User: The target is a DUF2508 family protein from Oceanobacillus profundus.

Target sequence: MDFLDEDLPKAEKESKDFSNSMFMATYHGYQKDYYQIANYLESAAKSARRLAEMQKQKKLYDQARNLLYLIEQEEIRRFYP

Starting minibinder: MRELRRRANRELEALLDAARGYIDYEVVVALAELGKKFAREGIEEGARRVIREVRRIEREVASR

Predicted structure:
């Protein structure tokens, strides 16, 4: 998963909102309605930014676990030469 | 220094390969913001291209 378990419901909602915004931007693209295209791309960017923030938290969590693993391996190496 | 960065890039690339279908939403944000700017300035080809690329990324994830 790309998200923390606690964020999964919100990530699902934001993903659906993102997809809906992109569909609307595509739809108005066929009509060359650039005002509405910009409006829906702005909405898509907001949803994507919220997803990016949740994704960043997942990455930071994984990085912290990887760092703890490396520290633990270094202590094992020193303790058992 | 260059060797250290090359090693970090290889590890990052391996993680991304293992997580195929993984979207980098910071890139998606940047693309959507650029497309919005093109649309507001009336640059049809730019706006259309951004929409196409974002839709391609979306399909790539959905094909997971």
């Amino acid at each position: 998963m790309d998200f923390l378990d606690e964020d999964l419901p919100k990530a699902e909602k934001e993903s659906k909102d993102f997809s809906n915004s992109m569909f609307m931007a595509t739809y108005h693209g066929y009509q060359k309605d650039y005002y509405q295209i910009a409006n829906y791309l702005e909405s898509a960017a907001k949803s994507a930014r919220r997803l990016a923030e949740m994704q960043k938290q997942k990455k930071l969590y994984d990085q912290a676990r990887n760092l703890l693993y490396l520290i633990e391996q270094e202590e094992i190496r020193r303790f058992y030469p | 220094m260059r060797e250290l960065r090359r090693r970090a890039n290889r590890e990052l690339e391996a993680l991304l390969d293992a997580a195929r279908g993984y979207i980098d939403y910071e890139v998606v944000v940047a693309l959507a913001e650029l497309g919005k700017k093109f649309a507001r300035e009336g640059i049809e080809e730019g706006a259309r291209r951004v929409i196409r690329e974002v839709r391609r990324i979306e399909r790539e994830v959905a094909s997971r």

Every structure and effect on binding here is a computational prediction, not a measurement.

Can you tell me whether the binder substitutions V29A, K36A and E58M together damage the interface?

Reply: No, they likely benefit binding, and this design becomes the parent. A29 keeps valine's contacts with target A48 and R49. A36 meets target L41 where lysine reached A38 and E42, and M58 stays on target F18 but loses a hydrogen bond to S19. Binder A32 also gains target A44. Smaller side chains may let the helices sit closer, though no single substitution can take the credit.

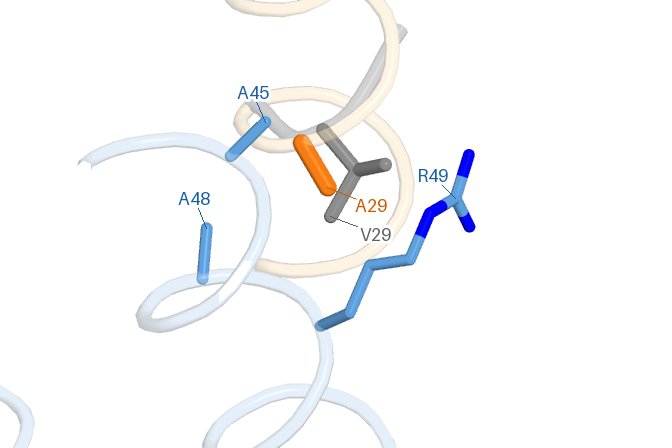
V29A beside target A45, A48 and R49, with the old side chain gray, the new one orange and target residues blue. In every panel, a dashed line is a polar contact in that particular model; the text follows the consensus of the predictions, so the two can differ.

User: With G35V, V54W and M58W, does the binder become less sticky?

Reply: Yes, it is predicted to be far less sticky, with no reliable bound structure. In the parent, G35 grazes target L41, while V54 and M58 share target F18 and V54 also meets M22. Enlarging all three may overcrowd this face.

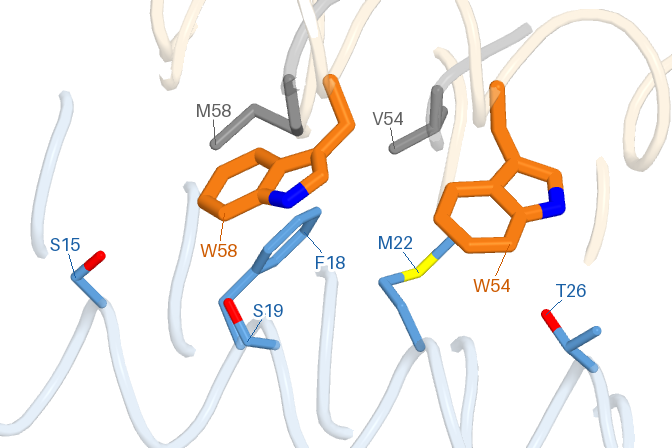
V54W and M58W with target F18, S19, M22 and T26.

User: What does A36L do to affinity?

Reply: It lowers predicted affinity. Leucine trades target L41 for A38 and E42, much like the original lysine. Binder E33 and R40 also lose their respective contacts with target A45 and A38, suggesting that bulk here props helix 2 away from the target.

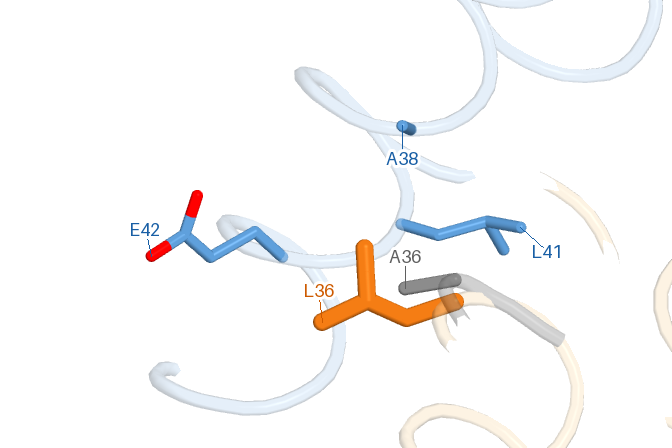
A36L with target A38, L41 and E42.

User: Do Y25V, A29L and I51V damage the interface?

Reply: Yes, binding likely suffers badly, and the binder cannot be placed with confidence. The parent's Y25 covers target F3, L51, A52 and Q55, its A29 faces target A48 and R49, and its I51 lies against target M22, A25, T26 and L41. The valines may leave gaps while leucine crowds a close fit.

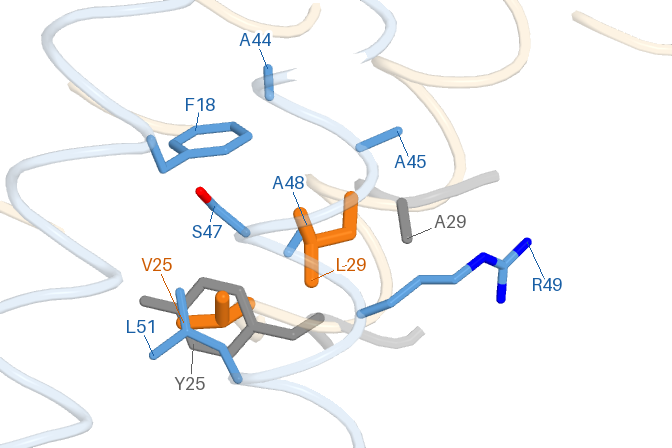
Y25V and A29L laid onto the parent's pose, near target F18, A48, R49 and L51.

User: Is the binder less sticky with A32L, A39V and R55Q?

Reply: No, it is modelled as about equally sticky, so the parent stays. L32 adds target F18 and M22 to A44 and A45, V39 adds target Y34 to I37 and A38, and Q55 hydrogen-bonds to target T26, which arginine only brushed. However, binder A36 shifts from target L41 to E42, and binder I51 loses target A25 and T26. Gains and losses may cancel.

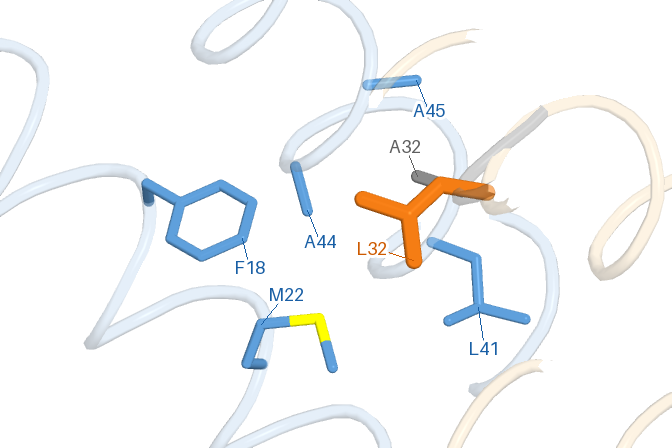
A32L with target F18, M22, L41, A44 and A45.

User: How do Y25E, A32G and A36N affect affinity?

Reply: They sharply lower predicted affinity, leaving no trustworthy complex. Glutamate puts a charge where tyrosine covered a largely nonpolar patch. Glycine removes the methyl group facing target A44 and A45 and can loosen a helix, while asparagine brings a polar group toward target L41. Any of these could contribute.

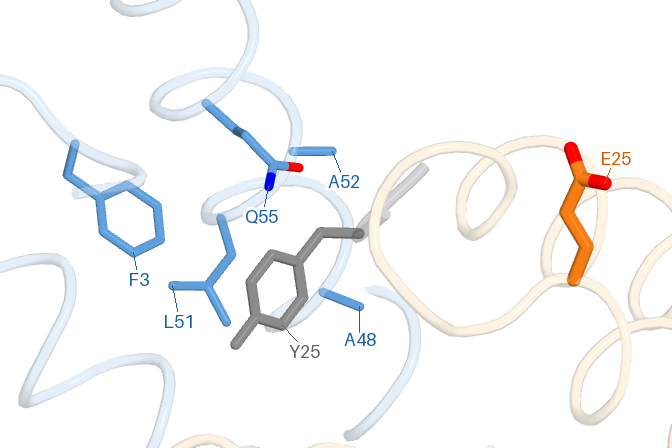
Y25E laid onto the parent's pose, near target F3, L51, A52 and Q55.

User: Would A29W with A39F harm the interface?

Reply: Yes, binding likely suffers severely, and no dependable pose emerges. The parent's alanines sit against a target helix, A29 at its A48 and R49, and A39 at its I37 and A38. There is probably too little room for an aromatic ring at one or both sites.

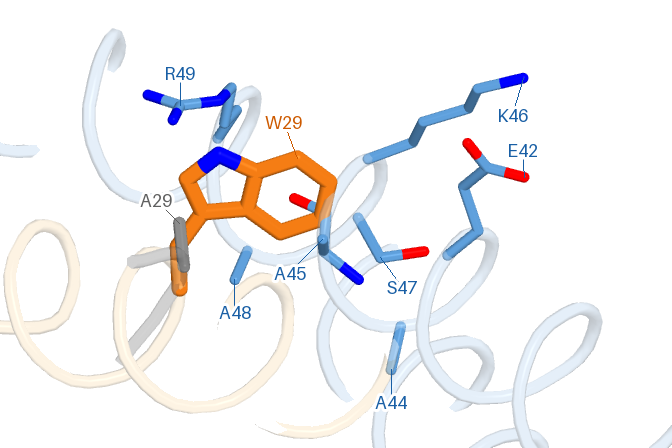
A29W laid onto the parent's pose, near target A45, A48 and R49.

User: Do V28S, A39G and R48Q make the binder less sticky?

Reply: Yes, far less sticky in the prediction, which cannot settle on a placement. Binder V28 normally rests on target F18, and binder A39 on target I37 and A38, so serine and glycine plausibly remove useful nonpolar surface. Binder R48 has no consistent target partner, though its substitution may still matter.

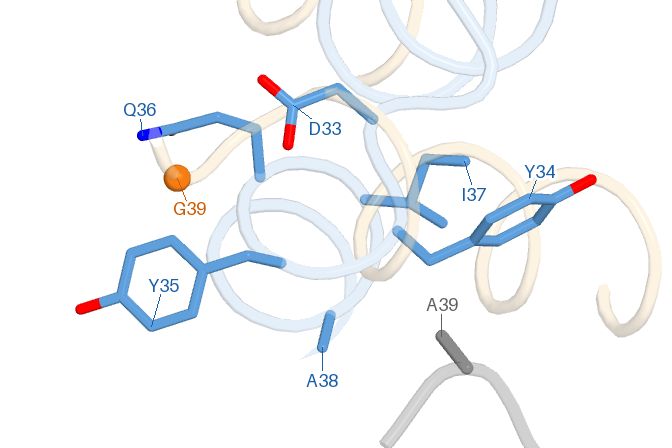
A39G laid onto the parent's pose, near target Y34, I37 and A38.

User: What happens to affinity with R40L, R48K and I51S?

Reply: Computed affinity falls steeply, and the bound arrangement is uncertain. Leucine cannot keep R40's salt bridge to target E42, and serine is a poor replacement for I51 against target M22 and L41. Both seem likelier causes than the conservative R48K, but their effects are not separated.

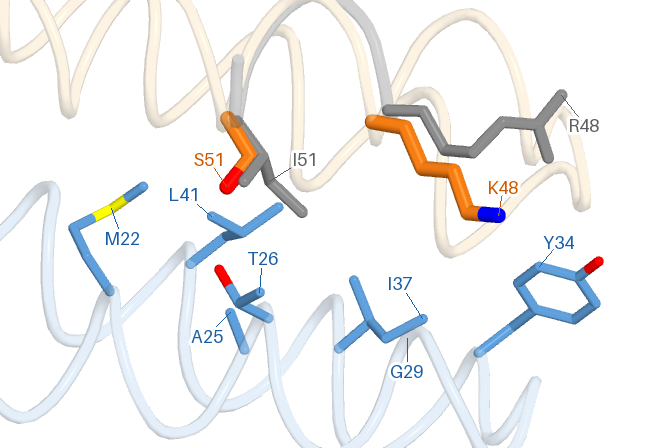
I51S and R48K with target M22, A25, T26, Y34 and L41.

User: Can you tell me whether E26Y, A36T and R55V damage the interface?

Reply: Yes, binding likely suffers. Y26 only skims target A52, as glutamate did, and V55 keeps a faint contact with target T26 while brushing M22. T36 leaves target L41 for A38 and E42, hydrogen-bonding to the E42 backbone. Binder M58 gains target S19 and M22, but binder E33 loses target A45. That loss echoes A36L, hinting again at crowding.

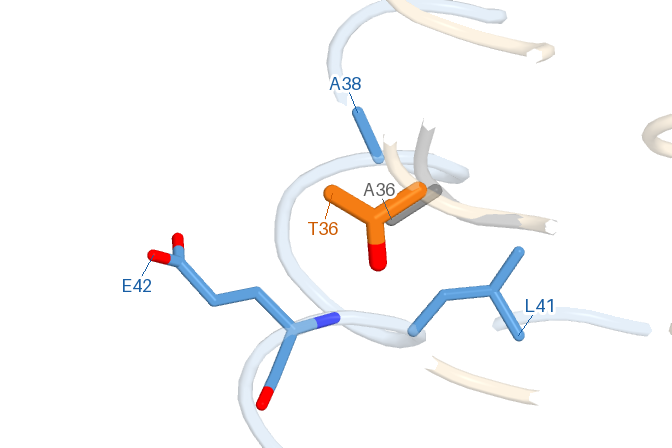
A36T with target A38, L41 and E42.

User: With Y25V alone, is the binder less sticky?

Reply: Yes, it is expected to be less sticky. Valine keeps target L51 and A52 but loses F3 and Q55, and the backbone hydrogen bonds from binder positions 23 and 25 to Q55 disappear. Tyrosine's reach seems to anchor this end of helix 2. The drop is milder than when A29L and I51V came with it, implicating at least one of those too.

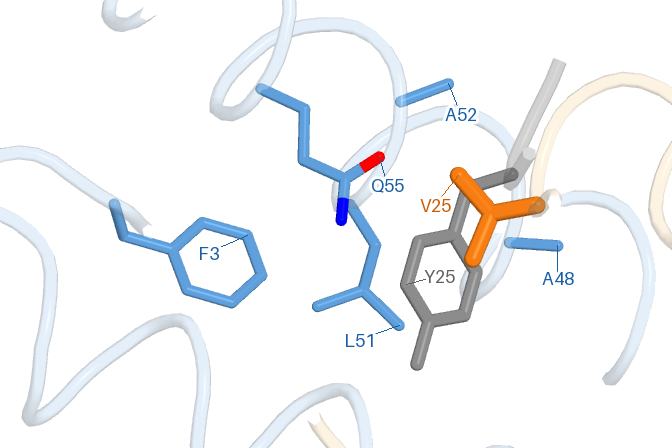
Y25V with target F3, L51, A52 and Q55.

User: What does E44L do to affinity?

Reply: Nothing meaningful: predicted affinity holds steady, and the parent is kept. In helix 3, leucine retains glutamate's contact with target Y34 and adds K32. A negative charge appears dispensable here, and extra nonpolar surface brings no clear benefit.

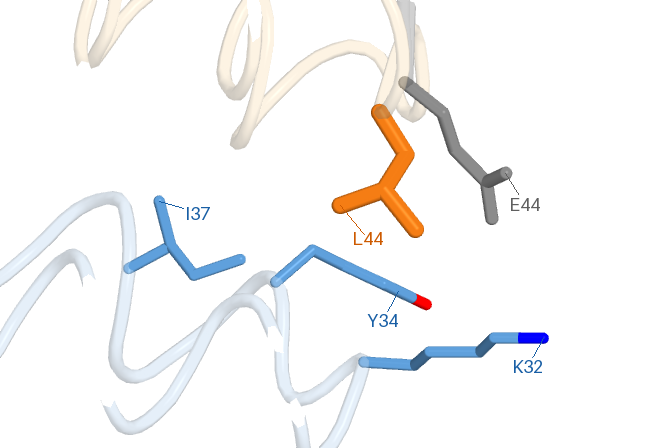
E44L with target K32, Y34 and I37.

User: Does V54I hurt the interface?

Reply: No, it likely benefits binding, and this design is the new parent. Like valine, isoleucine sits against target F18 and M22, and its extra carbon probably fills that hydrophobic patch more snugly without tryptophan's bulk. Elsewhere, binder Y25 gains target A48, while binder I51 loses target T26.

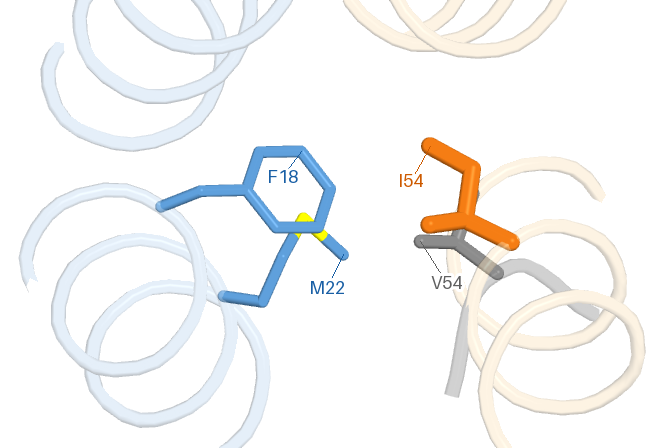
V54I with target F18 and M22.

User: Does the binder become less sticky with E26K?

Reply: Yes, it is predicted to be less sticky, so E26 stays. Glutamate lightly contacts target R49 and A52, whereas lysine grazes only A52. Such marginal contacts explain little, but placing a positive charge near R49 may turn attraction into repulsion.

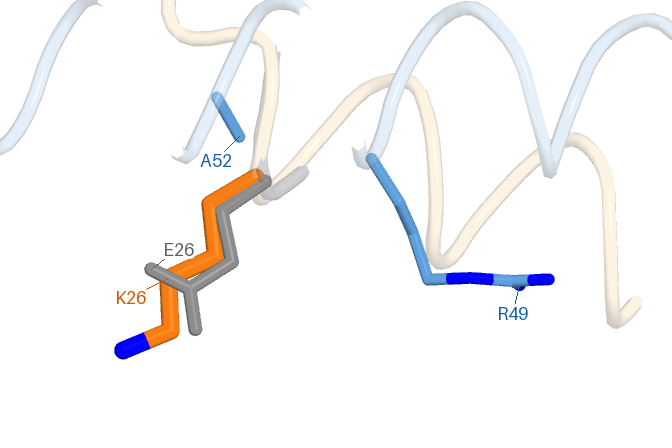
E26K with target R49 and A52.

User: How does D24N affect affinity?

Reply: It raises predicted affinity and joins the parent. At the start of helix 2, aspartate and asparagine both only brush target Q55, while binder Y22 gains target D2. Removing a negative charge might ease the approach to the target's acidic N-terminus, but the contacts do not establish why.

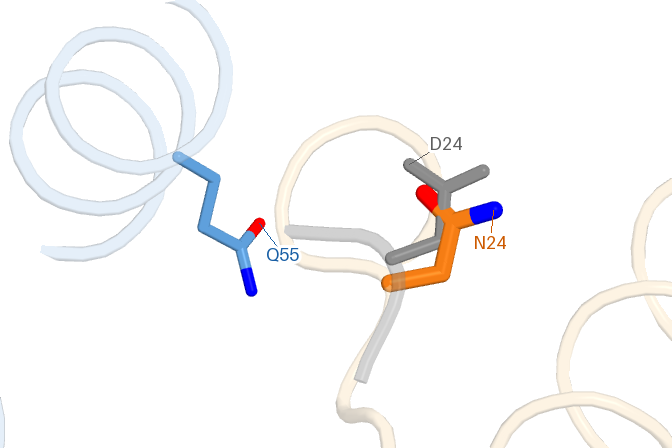
D24N with target Q55.

User: Would I23S with E44D damage the interface?

Reply: No, binding likely benefits, and both are carried forward. Loop residue S23 loses isoleucine's backbone hydrogen bond to target Q55 and only skims A52 and Q55. D44 still touches target Y34 but gives up the hydrogen bond to it and the contact with K32. Binder Y22 loses target D2 and Q55, binder Y25 trades target A48 for F3, and binder R55 now lies against target T26 and hydrogen-bonds to it. These mixed changes do not clearly explain the gain.

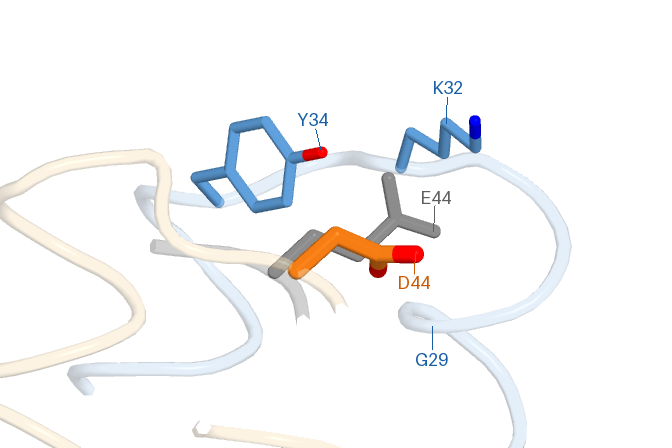
E44D with target G29, K32 and Y34.

User: Which design is best overall?

Reply: This last one, carrying I23S, D24N, V29A, K36A, E44D, V54I and E58M. Its predicted binding is far better than the starting design's, and its interface is modelled with confidence.

Final sequence: MRELRRRANRELEALLDAARGYSNYEVVAALAELGAKFAREGIDEGARRVIREIRRIMREVASR

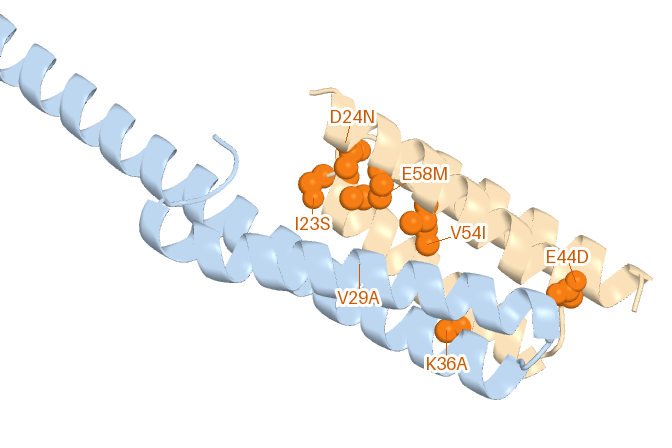
The whole final complex, with the target pale blue, the binder pale orange and side chains that differ from the start as orange spheres.

User: What does this target want from a binder?

Reply: The predictions favor a binder helix 2 with alanines at 29, 32, 36 and 39, lying close along the target helix from I37 to R49. Around them, binder Y25 covers target F3, L51, A52 and Q55, and binder V28 meets target F18. Binder E33 and R40 form salt bridges with target R49 and E42, respectively.

On helix 3, they favor medium-sized hydrophobic side chains, I51, I54 and M58, over target F18 and M22, with binder R55 hydrogen-bonding to target T26. Binder position 44, beside target Y34, is more permissive, and L32, V39 and Q55 are tolerated together.

Single substitutions argue against shrinking binder Y25 to valine, enlarging A36 to leucine or putting lysine at 26. Combined substitutions suggest, less directly, avoiding large residues at 29, aromatics at 39, 54 and 58, and glycine or serine in place of the central nonpolar contacts.